The target was a polyketide cyclase from Bacillota: MFEYSNKISSEVSVEKVWLNYKDVDNWAKWDSSIEHIELSGTFKKGTTGILKNFGMAPLEFVLTEVLEKESFSNKSELGPFSVVFTHTIVVEKNMVTIEHGVNVDGPDKNKVQEIGNLIASSIPDAMNKLLEISK

The starting binder was this nanobody, numbered sequentially along its chain: QVQLQESGGGLVQPGGSLRLSCAASGSSRIVLYAGWYRQTPGNQRELVATIFRRGRELYADSLKGRFTISRENAENTVYLQMNSLKPEDTAIYYCKYVFEKDESDSDSYWGQGTQVTVSS

Predicted structure:
């Protein structure tokens, strides 16, 4: 299993951060690894979509957890591999901390590591851009 | 009850063309997206092409320019035009429809699979 997460704190509106999370079809504006993404319905648990990252196969995903202004997760299958993205928001006083995580699991430990490293490499930059557009 | 009817597969020589079709019946629910997957023996299904409700098309990178997905809304049918076929395109092709959620029914459905064989 590959596990990675990154945390960043900023003085931003939790409402704006959450609106940018909900606006799934426009995630490419802050996550430059995304070629195309489309959510098939409302931003709630069970809604499906398709994500295409540059250099990777397109993947169906499902929203597996959605807690308003607190967290959401989405899961995809990449052949025999599973990919789970996690997103959390914590507010302390006037600071908002976001955490983006990815978990990759499946057969062939080397391929799990390769997939995980490729996905994780774009997470910090995407988080910074998300916070920048949420100010 | 949703039923998917696939057609258009078969045997073709390299460089040839085939057009797959998949008609959905048995539901008045809105189709959110539909598309085609393919599977070779011993491997997992891979997405070939998808067309979304608003008409946007998405393709696997290796297939761009050779395959075209399209939709006929009046008949609730999606098509996959496959041109310049190569032996590595040999696979079972499955259509998939994803509908807006209904508490009493499944949200997604697979076709039975259509064999495409590209061989000289």
């Amino acid at each position: 299993m590959f596990e990675y997460s990154n945390k960043i704190s900023s003085e931003v509106s939790v409402e704006k951060v959450w609106l940018n999370y909900k606006d799934v079809d426009n995630w490419a504006k802050w996550d430059s690894s995304i070629e195309h993404i489309e959510l098939s319905g409302t931003f709630k648990k069970g809604t499906t979509g398709i994500l295409k990252n540059f250099g990777m196969a397109p993947l169906e995903f499902v929203l597996t957890e959605v807690l308003e202004k607190e967290s959401f997760s989405n899961k995809s299958e990449l052949g025999p591999f599973s990919v789970v993205f996690t997103h959390t928001i914590v507010v302390e006083k006037n600071m908002v901390t976001i955490e983006h995580g990815v978990n990759v699991d499946g057969p062939d430990k080397n391929k799990v590591q390769e997939i995980g490293n490729l996905i994780a490499s774009s997470i910090p930059d995407a988080m910074n851009k998300l916070l920048e557009i949420s100010k | 009850q949703v039923q998917l009817q696939e057609s258009g597969g078969g045997l073709v020589q390299p460089g040839g063309s085939l057009r797959l079709s998949c008609a959905a019946s048995g539901s008045s629910r809105i189709v959110l997206y539909a598309g085609w997957y393919r599977q070779t023996p011993g491997n997992q299904r891979e997405l070939v092409a998808t067309i979304f409700r608003r008409g946007r098309e998405l393709y696997a990178d290796s297939l761009k320019g050779r395959f075209t997905i399209s939709r006929e809304n009046a008949e609730n049918t999606v098509y996959l035009q496959m041109n310049s076929l190569k032996p590595e395109d040999t696979a079972i092709y499955y259509c998939k429809y994803v509908f807006e959620k209904d508490e009493s029914d499944s949200d997604s459905y697979w076709g039975q699979g259509t064999q495409v064989t590209v061989s000289s």

The site lay across several target strands and their adjoining loops. Hydrophobic Ile50 and Pro58 sat among the polar side chains of His36, Glu38, Ser40, Thr48 and Glu60, and the nanobody met them with both CDR and framework residues. Every structure and outcome here came from computation, with nothing measured by experiment.

The first variant swapped the binder's Val31 to Ile and Arg56 to Ile, and predicted affinity fell. Val31, in CDR1, had no steady contact, but Arg56, in CDR2, had lain against the target's His36 and hydrogen-bonded to it. An isoleucine side chain cannot make that bond, a possible reason why the variant could not be placed reliably.

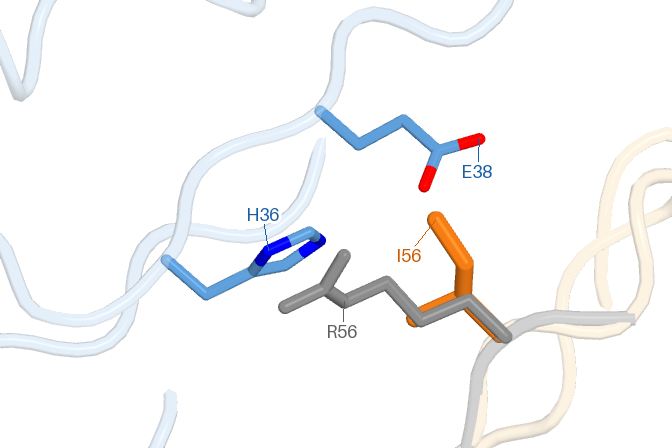
Arg56 to Ile near target His36 and Glu38, with the old side chain gray, the new one orange and target residues blue. The close-ups each come from a single predicted structure, whose polar contacts are dashed; the description keeps to bonds found in a majority of the models.

For Ser104 to Gly, in CDR3, the bottom line was poorer predicted binding. The serine had no lasting hold on the target, so the contacts did not explain this, or why the pose became uncertain.

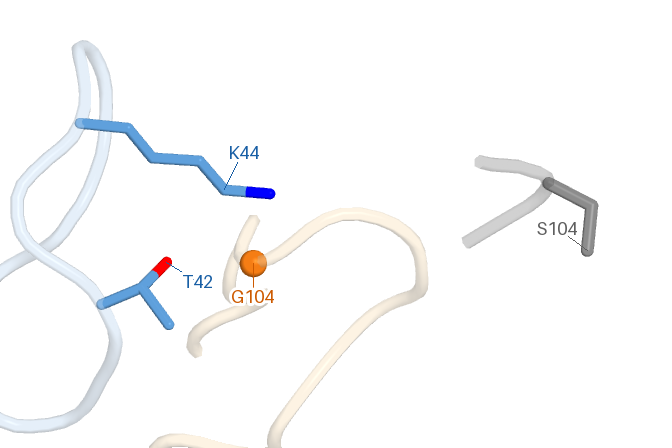
Ser104 to Gly, laid onto the earlier pose, near target Thr42 and Lys44.

The binder bearing Phe52 to Tyr and Arg56 to Asn was predicted to engage less tightly than the baseline. Phe52, in CDR2, had rested on the target's Glu38 and Ile50. Tyrosine added a hydroxyl there, while asparagine shortened the reach toward target His36. No dependable pose emerged, and either swap could have been responsible.

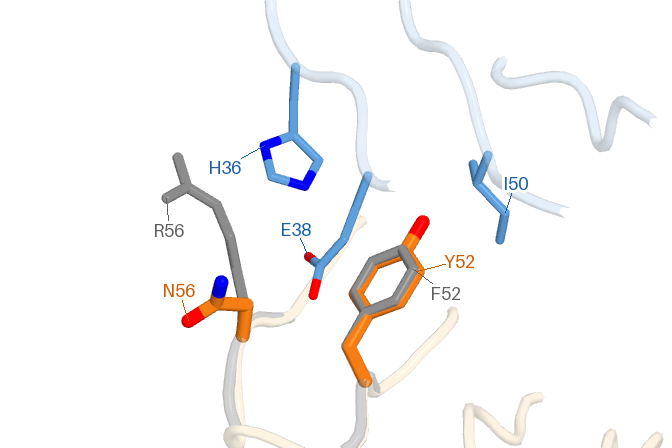
Phe52 to Tyr and Arg56 to Asn, laid onto the earlier pose, with target His36, Glu38 and Ile50.

The variant with Ile30 to Pro in CDR1 and Lys101 to Tyr in CDR3 was dropped for weaker predicted binding. Neither original residue had steadily touched the target, and the new pose was unresolved, so contacts offered no explanation.

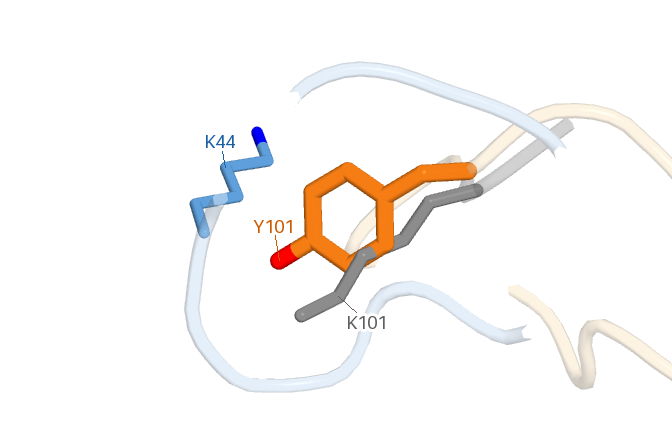
Lys101 to Tyr, laid onto the earlier pose, near target Lys44.

Against the baseline, Arg54 to Lys with Leu58 to Lys, both in CDR2, was predicted to bind worse. Arg54 had formed salt bridges with the target's Asp25 and Glu38, and Leu58 had nestled among target His36, Ile50, Lys52 and Pro58. The model found no clear placement, perhaps because a positive charge suited that partly hydrophobic patch poorly, with a target lysine already there.

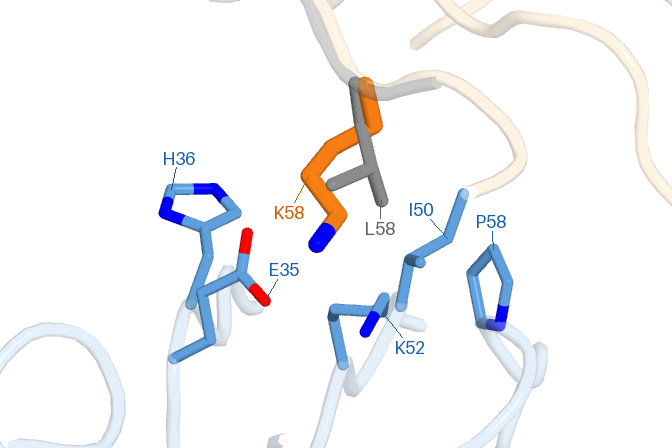
Leu58 to Lys, laid onto the earlier pose, among target His36, Ile50, Lys52 and Pro58.

Swapping Tyr33 to Ile in CDR1 and Thr50 to Tyr in CDR2 gave a loss in predicted affinity. Both original residues had leaned on the target's Ile50, and Tyr33 had also hydrogen-bonded to target Thr48 and Glu60. The pair removed that hydroxyl and put a bulky ring in place of a small side chain, and either might have unsettled the pose.

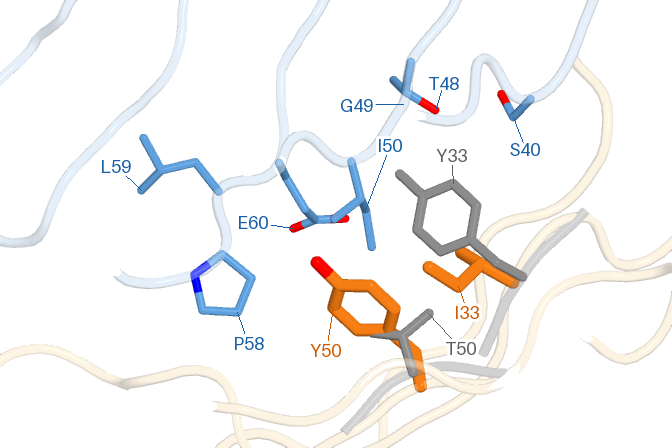
Tyr33 to Ile and Thr50 to Tyr, laid onto the earlier pose, with target Thr48, Ile50, Pro58 and Glu60.

Phe52 to Tyr with Leu58 to Tyr came down to poorer predicted binding. Both binder positions had pressed on the target's Ile50, and two larger, more polar side chains may have crowded it, though the pose was too uncertain to say.

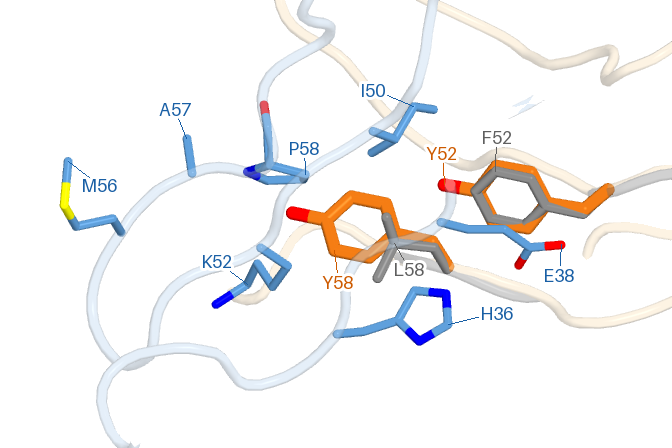
Leu58 to Tyr and Phe52 to Tyr, laid onto the earlier pose, around target His36, Ile50 and Pro58.

With Phe52 to Lys and Tyr59 to Trp, the binder was expected to hold less tightly than the baseline. Tyr59, in CDR2, had only grazed the target's Pro58. Lysine might in principle have paired with target Glu38, but it gave up the ring covering target Ile50, and no trustworthy pose resulted.

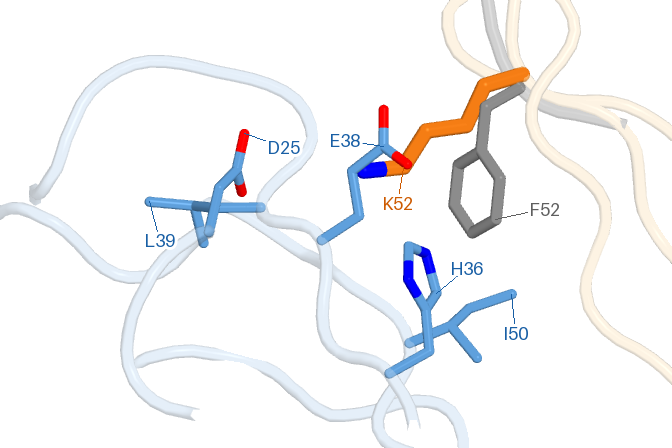
Phe52 to Lys, laid onto the earlier pose, near target Asp25, Glu38 and Ile50.

The Phe52 to Gln variant was set aside, with binding predicted to be worse. Here the swap stood alone, and the binder again lacked a definite placement. That suggested that a flexible amide could not replace the flat, nonpolar face that phenylalanine offered the target's Glu38 and Ile50.

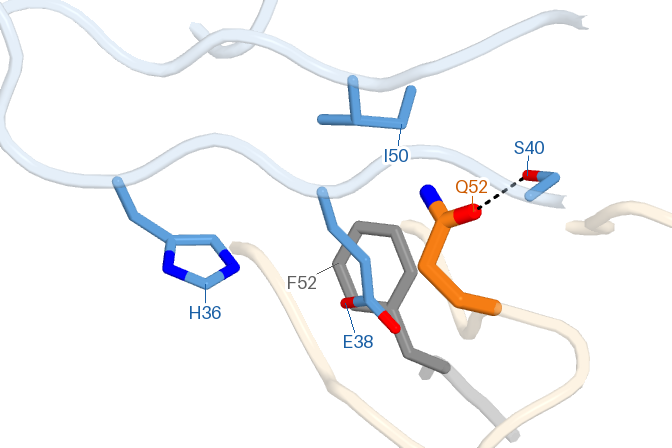
Phe52 to Gln beside target His36, Glu38 and Ile50.

Compared with the baseline, Thr50 to Pro with Glu100 to Lys was predicted to bind far better, and became the new baseline. Proline kept threonine's contact with the target's Ile50, while position 100, in CDR3, had no steady partner before or after. The pose shifted, however. The binder's Leu47 reached target Ile50, Phe52 reached target His36, and Ala60 met target Ala57. In exchange, binder Tyr33 lost its bond to target Thr48, Leu58 left target Ile50, and Gln44 left target Gly79. A compact, nonpolar proline plausibly suited this patch, but the two swaps shared the credit.

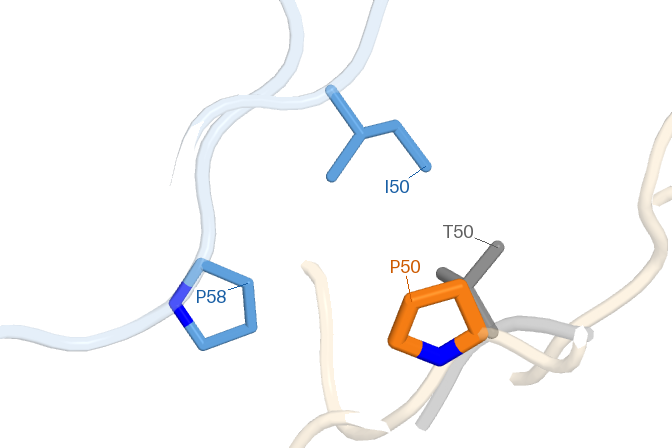
Thr50 to Pro against target Ile50 and Pro58.

Lys96 to Tyr with Ser106 to Asn, both in CDR3, brought a large loss in predicted affinity and left the pose in doubt. Ser106 had merely brushed the target's Ser40, whereas Lys96 had formed a salt bridge with target Glu60. Removing that positive charge seemed the likelier cause.

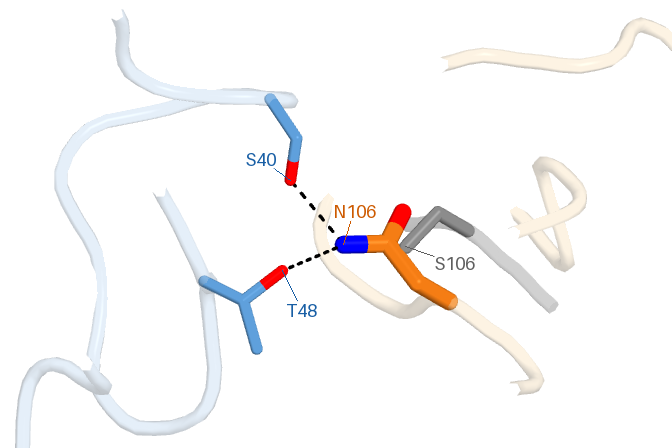
Ser106 to Asn near target Ser40 and Thr48.

For Tyr33 to Val, the upshot was improved predicted binding, and the swap was carried forward. Valine gave up the hydrogen bond to the target's Glu60 and only skimmed target Ser40 and Ile50. Elsewhere, binder Ser104 and Ser106 gained hydrogen bonds to target Thr42 and Ser40, and Gln44 met target Glu77, although binder Asp61 lost its salt bridge to target Lys52. The smaller side chain may have let CDR3 settle against the target's loop.

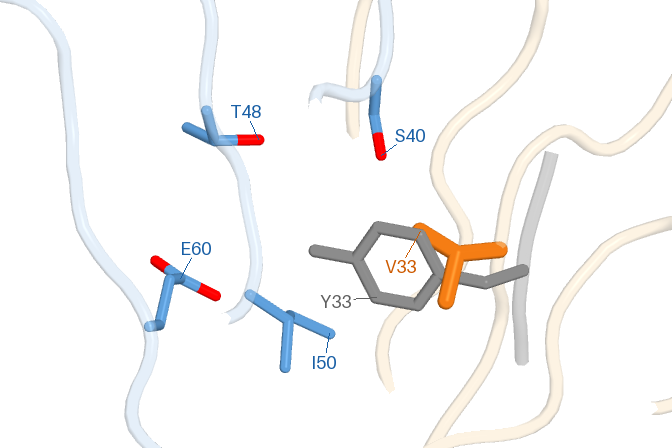
Tyr33 to Val with target Ser40, Thr48, Ile50 and Glu60.

The binder carrying Val33 to Tyr and Arg54 to Lys was modelled as engaging less tightly than the baseline. Position 54 now had no steady contact as either residue. Tyrosine regained its bond to the target's Glu60, but binder Tyr37 stopped packing against that glutamate, and the new contacts of binder Gln44 and Ser106 disappeared. This fitted the idea that the ring came at a cost to other contacts.

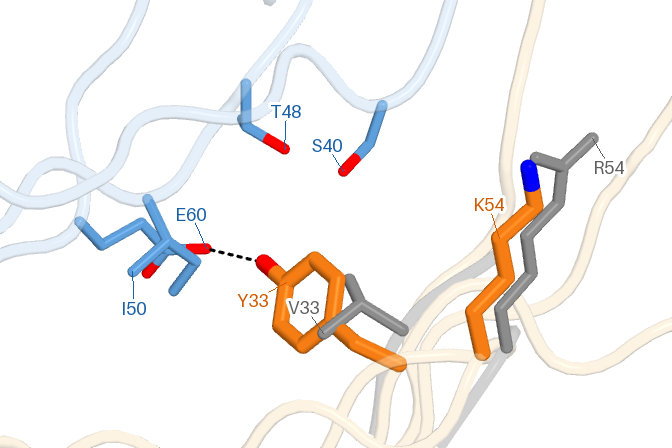
Val33 to Tyr and Arg54 to Lys, with target Ser40, Thr48, Ile50 and Glu60.

The variant with Ser28 to Ile and Val33 to Tyr was discarded for weaker predicted binding. Position 28, in CDR1, made no steady contact either way. Tyrosine lay on the target's Ser40 and Ile50 and bonded to Glu60, but once more binder Tyr37 lost its packing there.

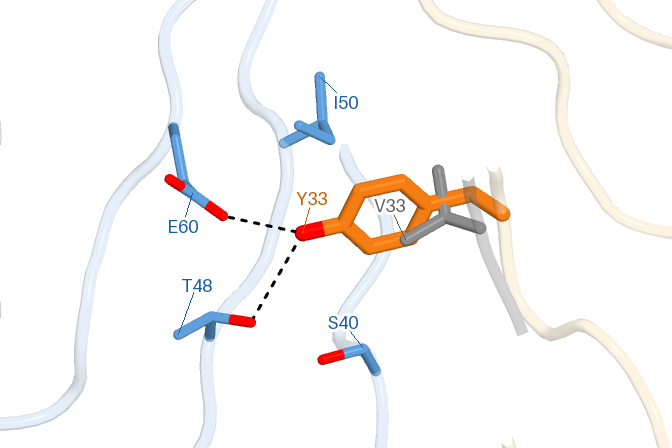
Val33 to Tyr with target Ser40, Thr48, Ile50 and Glu60.

Relative to the baseline, Phe52 to Tyr with Val98 to Leu was predicted to bind far worse, with no credible pose. Phe52 had by now spanned the target's His36, Glu38 and Ile50, while Val98, in CDR3, had lightly touched target Ser40 and Thr48. Either enlargement might have been a poor fit, though tyrosine at 52 had also appeared in earlier losses.

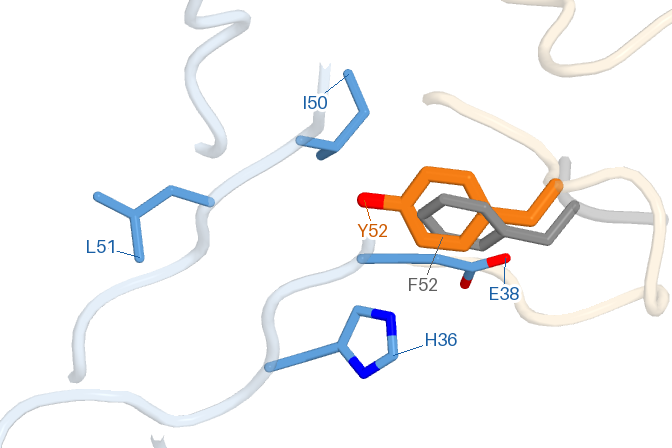
Phe52 to Tyr among target His36, Glu38 and Ile50.

Leu32 to Ala with Val33 to Tyr, both in CDR1, gave a gain in predicted affinity and became the baseline. Alanine still touched the target's Ser40. Tyrosine now lay across target Ser40, Gly49, Ile50 and Glu60, hydrogen-bonding to Thr48, Glu60 and the backbone of Gly49. This apparently outweighed the loss of binder Tyr37's packing, Ser104's bond to target Thr42 and Asp105's salt bridge to target Lys44. Only Ala32 separated this design from the one that valine had beaten, so the smaller neighbour probably let the ring seat more fully.

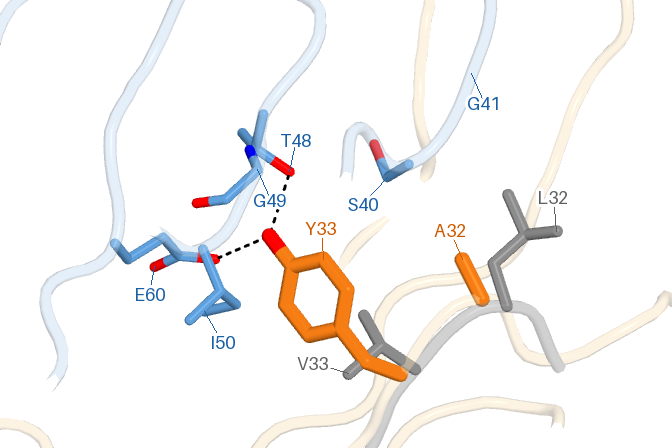
Val33 to Tyr and Leu32 to Ala, with target Ser40, Thr48, Gly49, Ile50 and Glu60.

The verdict on Ala32 to Asn with Lys96 to Asn was much poorer predicted binding. Asn32 added a hydrogen bond to the backbone of the target's Ser40, but Asn96 made no steady contact, and the salt bridge to target Glu60 was gone. Binder Tyr37 also lost its bond to that glutamate, Tyr33 packed less extensively, and Asp61 came near the like-charged target Glu35. The lysine may have organised the cluster around target Glu60, though a larger residue at 32 could also have disturbed it.

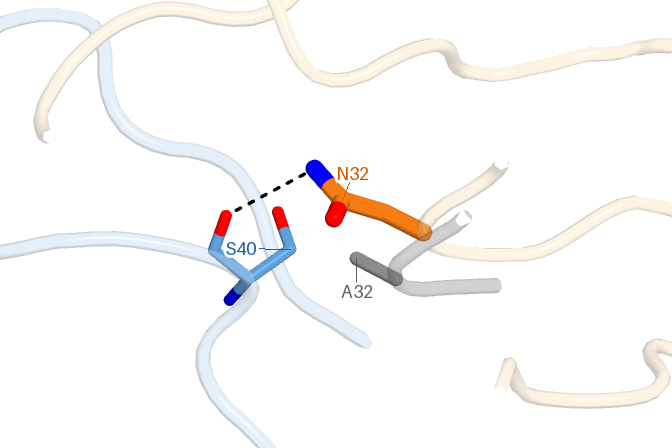
Ala32 to Asn beside target Ser40.

The binder with Ser104 to Gly and Asp105 to Gly was predicted to engage more tightly than the baseline, and was kept. Ser104 had rested on the target's Lys44, whereas Gly104 just skimmed target Thr42, Lys44, Lys45 and Thr47. Asp105 had lacked a steady partner, but Gly105 formed a backbone-to-backbone hydrogen bond with target Lys45. Glycine's flexibility may have let the two main chains meet. Since Ser104 to Gly alone had fared worse earlier, the gain probably depended on Gly105 or on the changed setting.

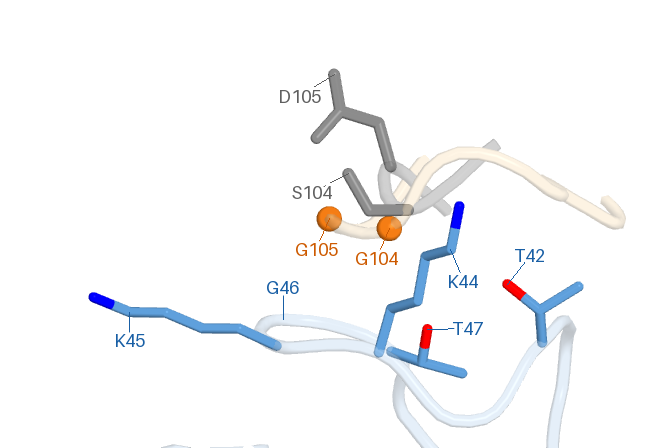
Ser104 to Gly and Asp105 to Gly along target Thr42, Lys44, Lys45 and Thr47.

That design was the best overall, with a confidently modelled interface and far better predicted binding than the start. It carried Leu32 to Ala, Thr50 to Pro, Glu100 to Lys, Ser104 to Gly and Asp105 to Gly: QVQLQESGGGLVQPGGSLRLSCAASGSSRIVAYAGWYRQTPGNQRELVAPIFRRGRELYADSLKGRFTISRENAENTVYLQMNSLKPEDTAIYYCKYVFKKDEGGSDSYWGQGTQVTVSS

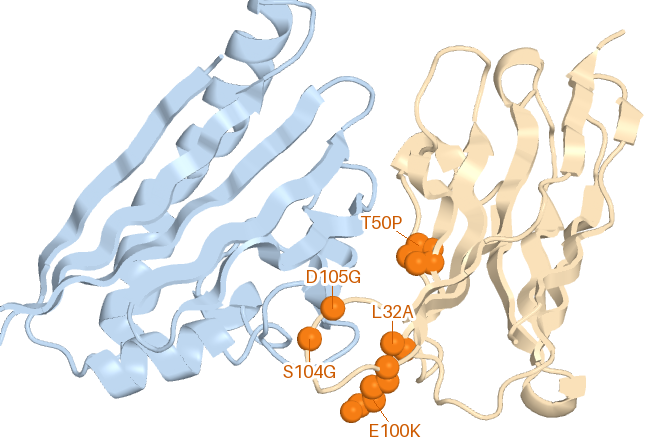
The final complex, with the target pale blue, the binder pale orange and the side chains that differ from the start as orange spheres.

So what did this target want? The predictions favored nonpolar cover for its Ile50 and Pro58, supplied by the binder's Leu47, Pro50, Phe52 and Leu58, with binder Arg56 hydrogen-bonding to target His36. At target Glu60, they favored a positive charge from binder Lys96 and hydroxyls from Tyr33 and Tyr37, with tyrosine at 33 doing best beside a small Ala32. Along the target's loop from Thr42 to Lys45, they favored backbone hydrogen bonds from CDR3, made by Asp102 and by Gly105 of the glycine pair.

The clearest thing to avoid was a polar replacement for binder Phe52. The predictions also went against every variant that replaced Lys96, Arg56 or Leu58, or put a bulky ring at binder position 50, although each of those swaps came paired with another.